The target was the resolvase N-terminal domain protein from Paenibacillus.

Target sequence: MSESVMIYVRVGTQEQAEQKLCNQISECKQFAEDNDKRVAVVYNDVISANRLGERFENILDEMKTQGIDELIIHHWSRISRNVKSVDEIDQMFREQGKFIISIAD

Starting nanobody, numbered sequentially along the chain: QVQLQESGGGLVQAGGSLRLSCAASGTIDSDSIMGWYRQAPGKEREFVATIDSGGIAYYADSVKGRFTISRDNAKNTVYLQMNSLKPEDTAVYYCAVYLSPYRGLRYWGQGTQVTVSS

Backbone model:
Amino acid sequence: MSESVMIYVRVGTQEQAEQKLCNQISECKQFAEDNDKRVAVVYNDVISANRLGERFENILDEMKTQGIDELIIHHWSRISRNVKSVDEIDQMFREQGKFIISIAD
Amino acid sequence: QVQLQESGGGLVQAGGSLRLSCAASGTIDSDSIMGWYRQAPGKEREFVATIDSGGIAYYADSVKGRFTISRDNAKNTVYLQMNSLKPEDTAVYYCAVYLSPYRGLRYWGQGTQVTVSS
């Protein structure tokens, strides 16, 4: 049975947000399919989310509940341009044996 | 492209120790992450420990202080030293490797049985 993954995508502007999110989701789903992964959950955000760490803590909790180890994102810059924040999120996941996989990096 | 072979499993009394080994054949990326997962009968597979090529290790809470992961990059081999074993550690232990932690498939070994008797 194929392993399941989750997807997270984000756009930082409301202009054409629906199309931009759709494009990111489509690319992440194609990557999952190409690697024989089933997509269990898709998370998406429009505009900068305050408390990014809290958002990813909630995603991590759900990954633990569903027994899912991999979160697919489009590009780390879609998460944050702050290197310290990116490193902290990556470490938070790795401490629980979870992995964030970027398709565009 | 990578094959993983676990060894070192067996039957041990509670309080005892075992050392698992997993050798990878094929090319391993210098950014690889190697690790151990386990699956007890009737339960979901769970994370045990991972280690990157620089030696940074992470452990599940249930094994911290009792298990130590290490790796030998020259031999492409990861080890799991399991001390103070408990019956609840009984499981099939699987070796895993991410060749690039940001880019793809996780490879799995076939597993080695660890049984801890009271």
């Amino acid at each position: 049975m194929s392993e399941s993954v989750m997807i997270y995508v984000r756009v930082g502007t409301q202009e054409q947000a629906e199309q931009k999110l759709c494009n990111q989701i489509s690319e992440c789903k194609q990557f999952a399919e190409d690697n024989d992964k089933r997509v269990a959950v898709v998370y998406n955000d429009v505009i900068s989310a305050n408390r990014l760490g809290e958002r990813f803590e909630n995603i991590l909790d759900e990954m633990k509940t569903q027994g899912i180890d991999e979160l697919i994102i489009h590009h780390w810059s879609r998460i944050s341009r702050n290197v310290k924040s990116v490193d902290e999120i990556d470490q938070m996941f790795r401490e629980q044996g979870k992995f964030i996989i970027s398709i565009a990096d | 492209q990578v094959q993983l072979q676990e060894s070192g499993g067996g039957l041990v009394q509670a309080g005892g120790s075992l050392r698992l080994s997993c050798a990878a054949s094929g090319t391993i990326d210098s950014d690889s992450i190697m690790g151990w997962y386990r699956q007890a009968p009737g339960k979901e597979r769970e994370f045990v420990a991972t280690i990157d090529s620089g030696g940074i290790a992470y452990y599940a809470d249930s094994v911290k202080g009792r298990f130590t992961i290490s790796r030998d990059n020259a031999k492409n081999t990861v080890y799991l030293q399991m001390n103070s074993l408990k019956p609840e550690d009984t499981a099939v232990y699987y070796c895993a490797v991410y060749l690039s932690p940001y880019r793809g498939l996780r490879y799995w070994g076939q597993g080695t049985q660890v049984t801890v008797s009271s």

All structures and effects were computed, not measured, with each outcome drawn from a comparison of predicted interfaces.

The first mutant was Y98V+Y102D+G104P, all in CDR3. Y98 had hydrogen-bonded to target E70 and packed against it and target F99, while Y102 and G104 only grazed the surface. This mutant was expected to be a much weaker binder than the start. It could not be placed reliably, perhaps because valine lacks the tyrosine's reach and proline restricts the loop.

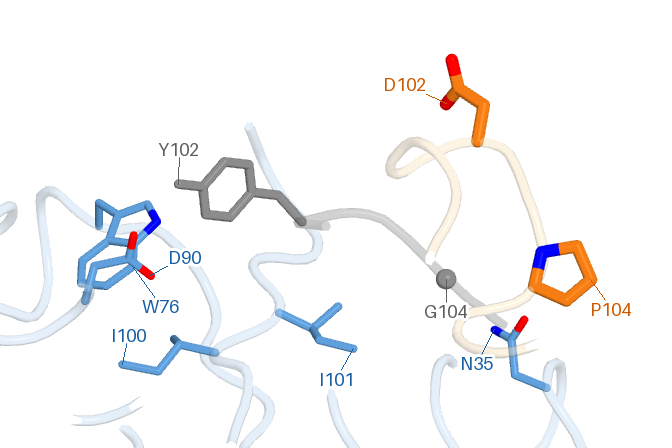
Y102D and G104P are overlaid on the earlier pose near target W76, D90 and I101, with old side chains gray, new ones orange and target residues blue. Here and below, any dashes link polar atoms that lie close in one sampled model; the description keeps to bonds found in a majority of the models.

In D52K+Y102F+R106P, the mutations replaced CDR2's D52, salt-bridged to target R94, the lightly engaged Y102, and CDR3's R106, salt-bridged to target E3 and D69. The prediction was for a much weaker binder. No dependable complex emerged, plausibly because both charge pairings were removed.

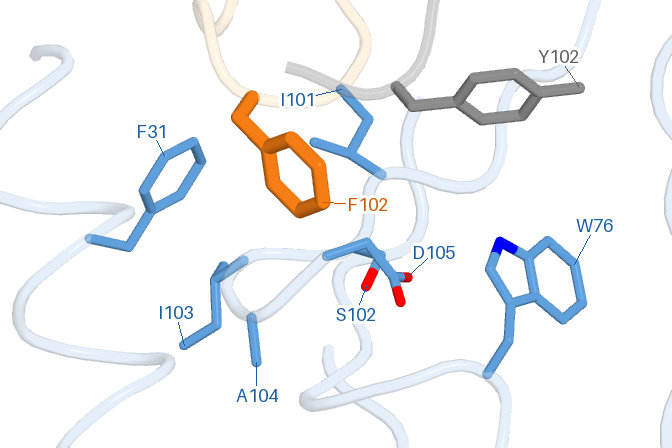
Y102F is overlaid on the earlier pose near target W76, I101 and D105.

R103S+G104K+R106Y altered the same R106 and two CDR3 residues that brushed target I101. It too was expected to bind much more weakly. Its placement was uncertain, and the lost charge at 106 was one possible cause.

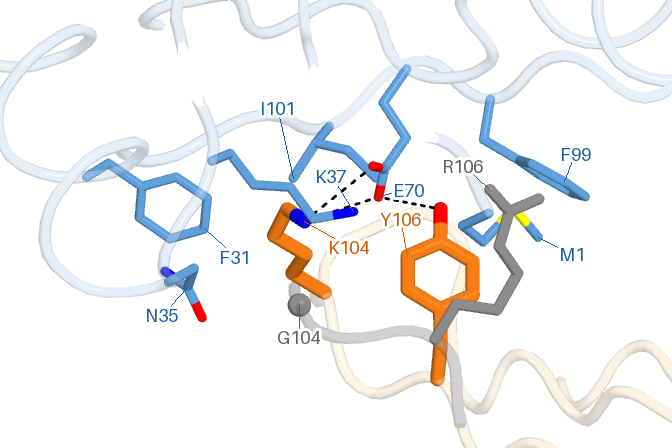
R106Y and G104K are shown with target K37, E70 and F99.

Y102H+L105K changed the peripheral Y102 and CDR3's L105, which rested against target N35. A stronger binder was predicted, and it became the working design. H102 packed on target D105, K105 only skimmed N35, and the G104 backbone gained a hydrogen bond to target K37. Framework Y37 lost its bond to target G97, and R45 its salt bridge to target E3. The loop may have settled better, though neither mutation could be credited alone.

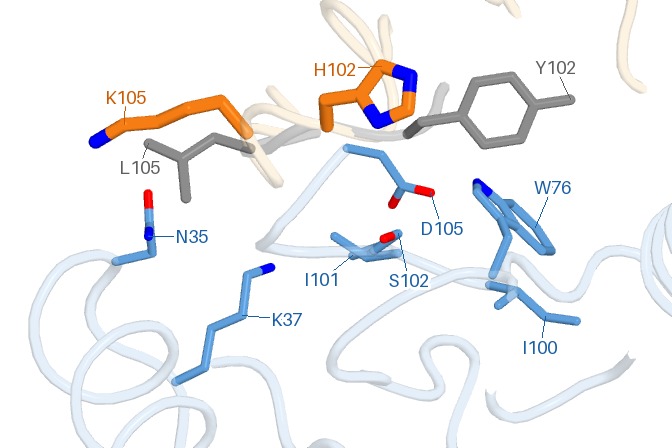
Y102H and L105K are shown with target N35, K37 and D105.

L99P replaced a CDR3 leucine that had no lasting contact with the target. The mutant was expected to be a stronger binder and was carried forward. Proline made no lasting contact either, so any benefit may have come from stiffening the loop.

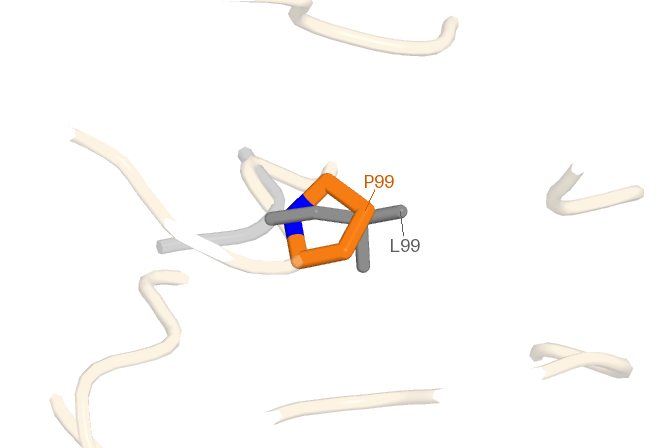
L99P is shown with no target residue close enough to draw.

D52E+R106F exchanged D52, by now only glancing off target R94, and R106, still paired with target E3 and D69. Predicted binding was much weaker. E52 formed a salt bridge with R94 and F106 packed on target F99, but Y98 lost hold of target E70. The new contacts apparently could not replace those around the acidic patch.

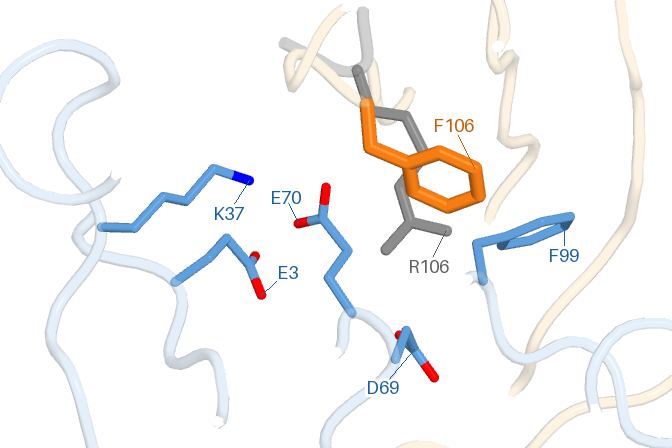
R106F is shown with target E3, D69, E70 and F99.

H102E altered a histidine lying loosely against target F31, I101, S102 and D105. A much weaker binder was expected. No reliable pose was found, possibly because glutamate was repelled by target D105.

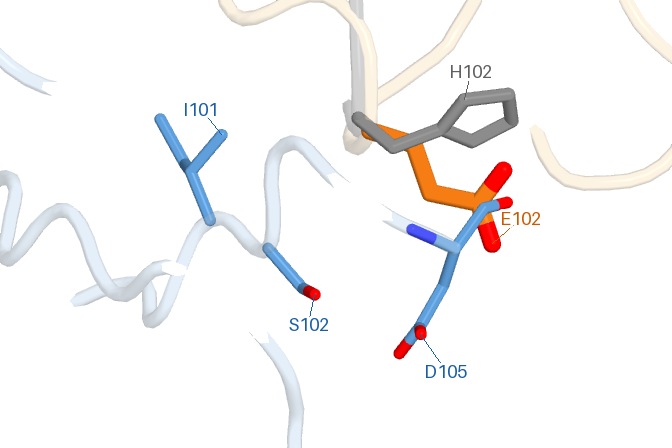
H102E is overlaid on the earlier pose beside target I101, S102 and D105.

Y58G removed the CDR2 ring that packed on Q91, R94 and E95 of a target helix. The result was a weaker predicted binder. Glycine scarcely reached R94 and E95, and although T50 gained packing on target F99 and D52 regained its salt bridge, these seemed not to make up for the ring.

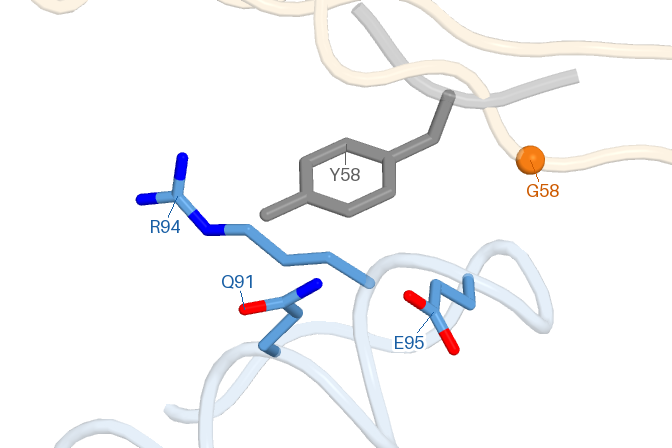
Y58G is shown with target Q91, R94 and E95.

Y98W enlarged the aromatic residue that met target E70 and F99. This mutant was expected to be a much weaker binder. Tryptophan kept a hydrogen bond to E70 and packing on F99 but no longer packed on E70, suggesting that the site suited the shape of tyrosine better.

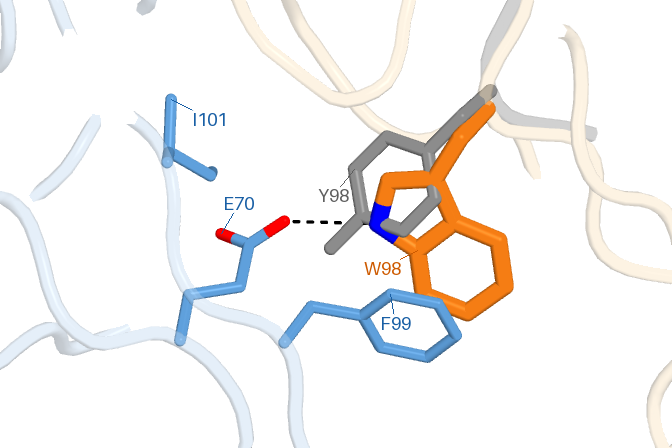
Y98W is shown with target E70, F99 and I101.

I33E+I56R+G104D spanned all three CDRs. I33 had packed on target R94 and F99, I56 had brushed R94, and G104 had bonded through its backbone to target K37. Expected to be a stronger binder, this mutant became the working design. E33 formed a salt bridge with R94 while staying on F99, R56 remained peripheral, D104 kept the backbone bond, and R103 gained packing on F99. The new charge pair was a plausible contributor, although it was not tested alone.

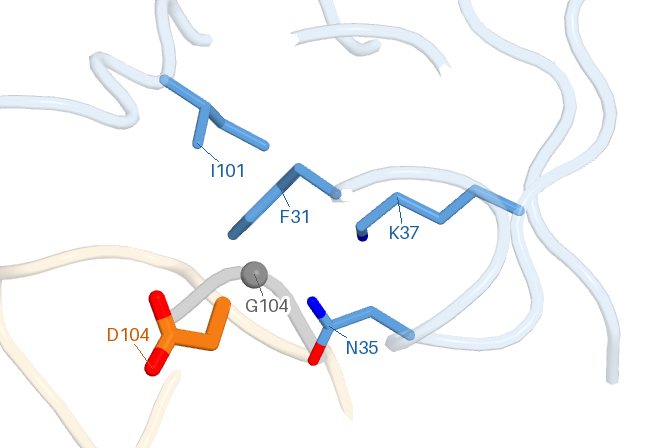
G104D is shown with target F31, N35, K37 and I101.

K105D reversed the charge of a binder residue in only faint contact with target K37. The expectation was a much weaker binder. The complex could not be modelled with confidence, and the contacts did not explain why, since an acid near lysine might have seemed favorable.

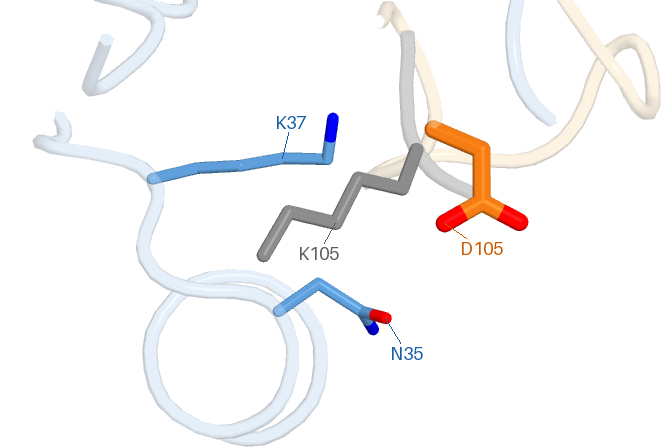
K105D is overlaid on the earlier pose near target N35 and K37.

Y58R+R106K replaced both the ring on the target helix and the arginine bridging target E3 and D69. Binding was predicted to be much weaker. No pose was well defined, so keeping a positive charge at 106 was not sufficient, at least with Y58 also changed.

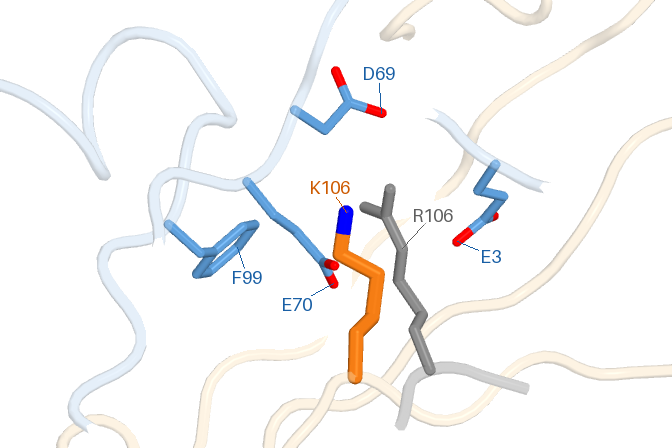
R106K is shown with target E3, D69, E70 and F99.

R56T+Y59V+Y98R changed two CDR2 residues at the edge of the target helix, along with the tyrosine on target E70 and F99. This gave a much weaker expected binder. Its position was unresolved, and losing Y98 was the likeliest cause, given the earlier effect of tryptophan there.

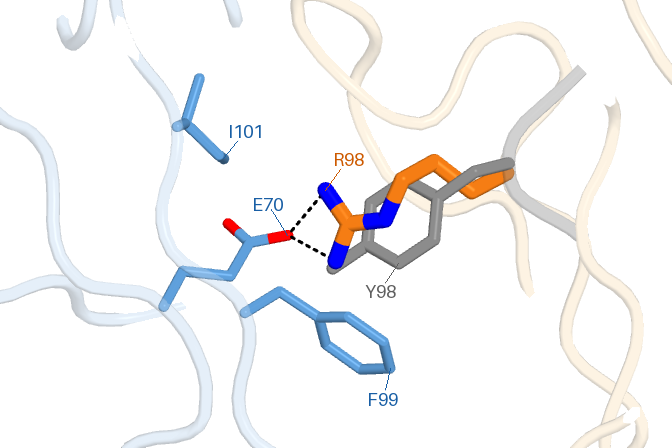
Y98R is shown with target E70, F99 and I101.

R103N+D104K involved a now well-connected arginine. R103 formed a salt bridge with target D90, packed on target F99 and I101 and bonded to the target's I100 backbone, though it lay near the like-charged R94. D104 held target K37 through its backbone. Expected binding was essentially unchanged, and the working design was retained. N103 lost steady contact, but K104 kept the backbone bond and packed on target F31 and I101, which may have compensated.

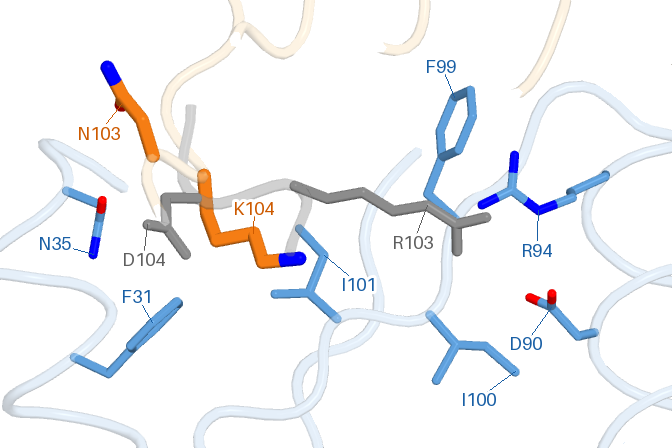
D104K and R103N are shown with target F31, D90, F99 and I101.

Y59M+R106Y combined a mutation at the fringe, next to target E95, with another replacement of the arginine on target E3 and D69. It was expected to be a much weaker binder. No trustworthy pose resulted, again consistent with a need for those salt bridges.

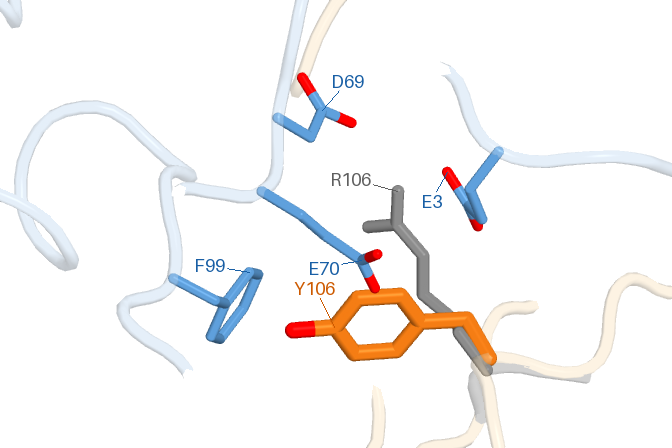
R106Y is overlaid on the earlier pose near target E3, D69 and E70.

R103M on its own replaced the arginine linking target D90 to the strand at F99 to I101. A much weaker binder was predicted. The mutant had no settled placement, perhaps because methionine lacked arginine's polar contacts and there was no K104 to compensate.

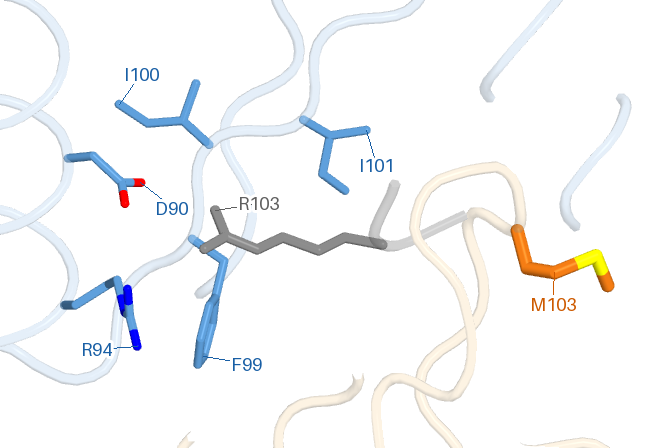
R103M is overlaid on the earlier pose near target D90, R94, F99 and I101.

Y58F+R103S+D104G removed the hydroxyl of the helix-packing tyrosine, shortened R103 and stripped the side chain from D104, whose backbone met target K37. The mutant was expected to bind more weakly. F58 and G104 preserved their predecessors' contacts, whereas S103 merely grazed target F31 and N35, and E33 left target F99. The loss probably centered on position 103.

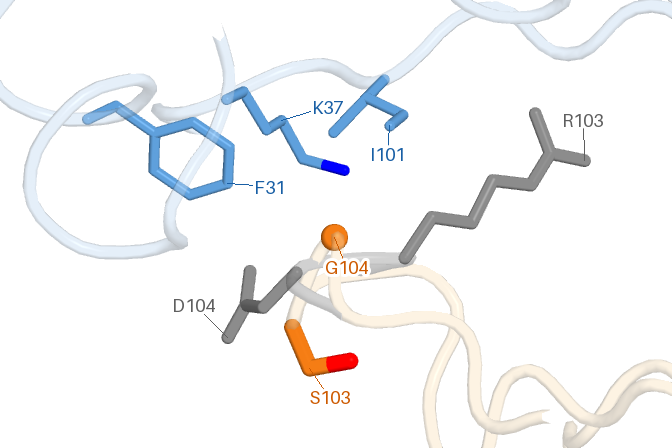
R103S and D104G are shown near target F31, K37 and I101, with the old binder overlaid on the new pose.

Y58W+R103W put tryptophan in place of the tyrosine on the target helix and the arginine paired with target D90. It came out as a weaker predicted binder. W58 hydrogen-bonded to target Q91 and packed on R94 and E95, while W103 packed on target R94, F99 and I101. This packing apparently did not offset the arginine's lost salt bridge and backbone bond.

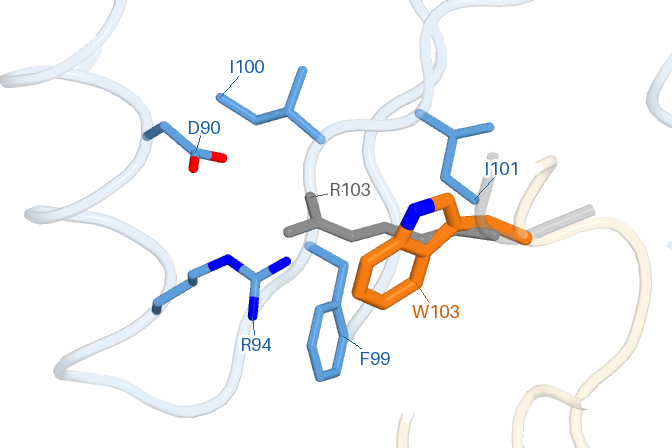
R103W is shown with target D90, R94, F99 and I101.

D52W+D104M replaced two aspartates, one just touching target R94 and the other backbone-bonded to target K37. The expected outcome was a much weaker binder. No credible pose was obtained; tryptophan may have crowded R94, but the two mutations were not separated.

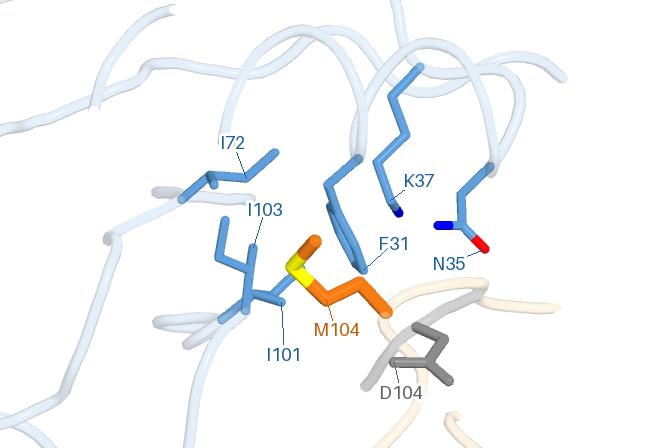
D104M is overlaid on the earlier pose near target F31, K37 and I101.

The best design overall therefore carried I33E+I56R+L99P+Y102H+G104D+L105K. It was expected to be a much stronger binder than the start, although its modelled interface was only moderately confident.

Final sequence: QVQLQESGGGLVQAGGSLRLSCAASGTIDSDSEMGWYRQAPGKEREFVATIDSGGRAYYADSVKGRFTISRDNAKNTVYLQMNSLKPEDTAVYYCAVYPSPHRDKRYWGQGTQVTVSS

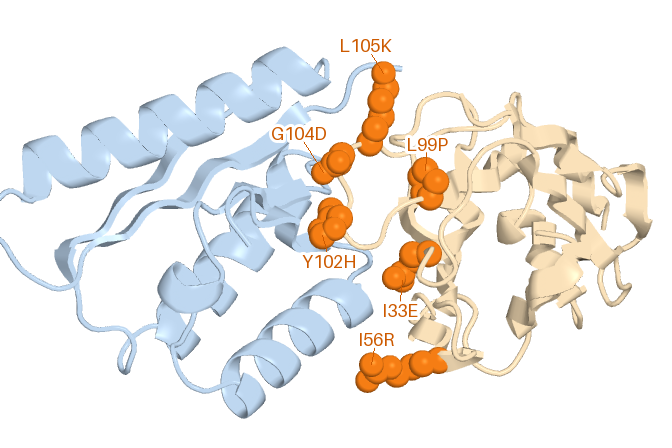
The final complex is shown with the target pale blue, the binder pale orange and the mutated side chains as orange spheres.

Against this target, the predictions favored a binder that combined aromatic packing with matched charges. The acidic patch of target E3, D69 and E70 was best met by tyrosine at 98 and arginine at 106, though R106 was only ever replaced alongside other mutations. Framework W108 added contacts to target M1 and E3, and F47 to target Q96 and G97. The target helix called for an aromatic ring at 58 and suited glutamate at 33, opposite R94. Arginine at 103 joined target D90 to the F99 strand, and was replaced without predicted cost only when lysine occupied 104. Position 104 bonded to target K37 through its backbone and accepted several side chains, while proline at 99 was favored without steady contact. The predictions argued against acids at 102 or 105, tryptophan at 98, glycine at 58, and trading either CDR3 arginine for a hydrophobic side chain.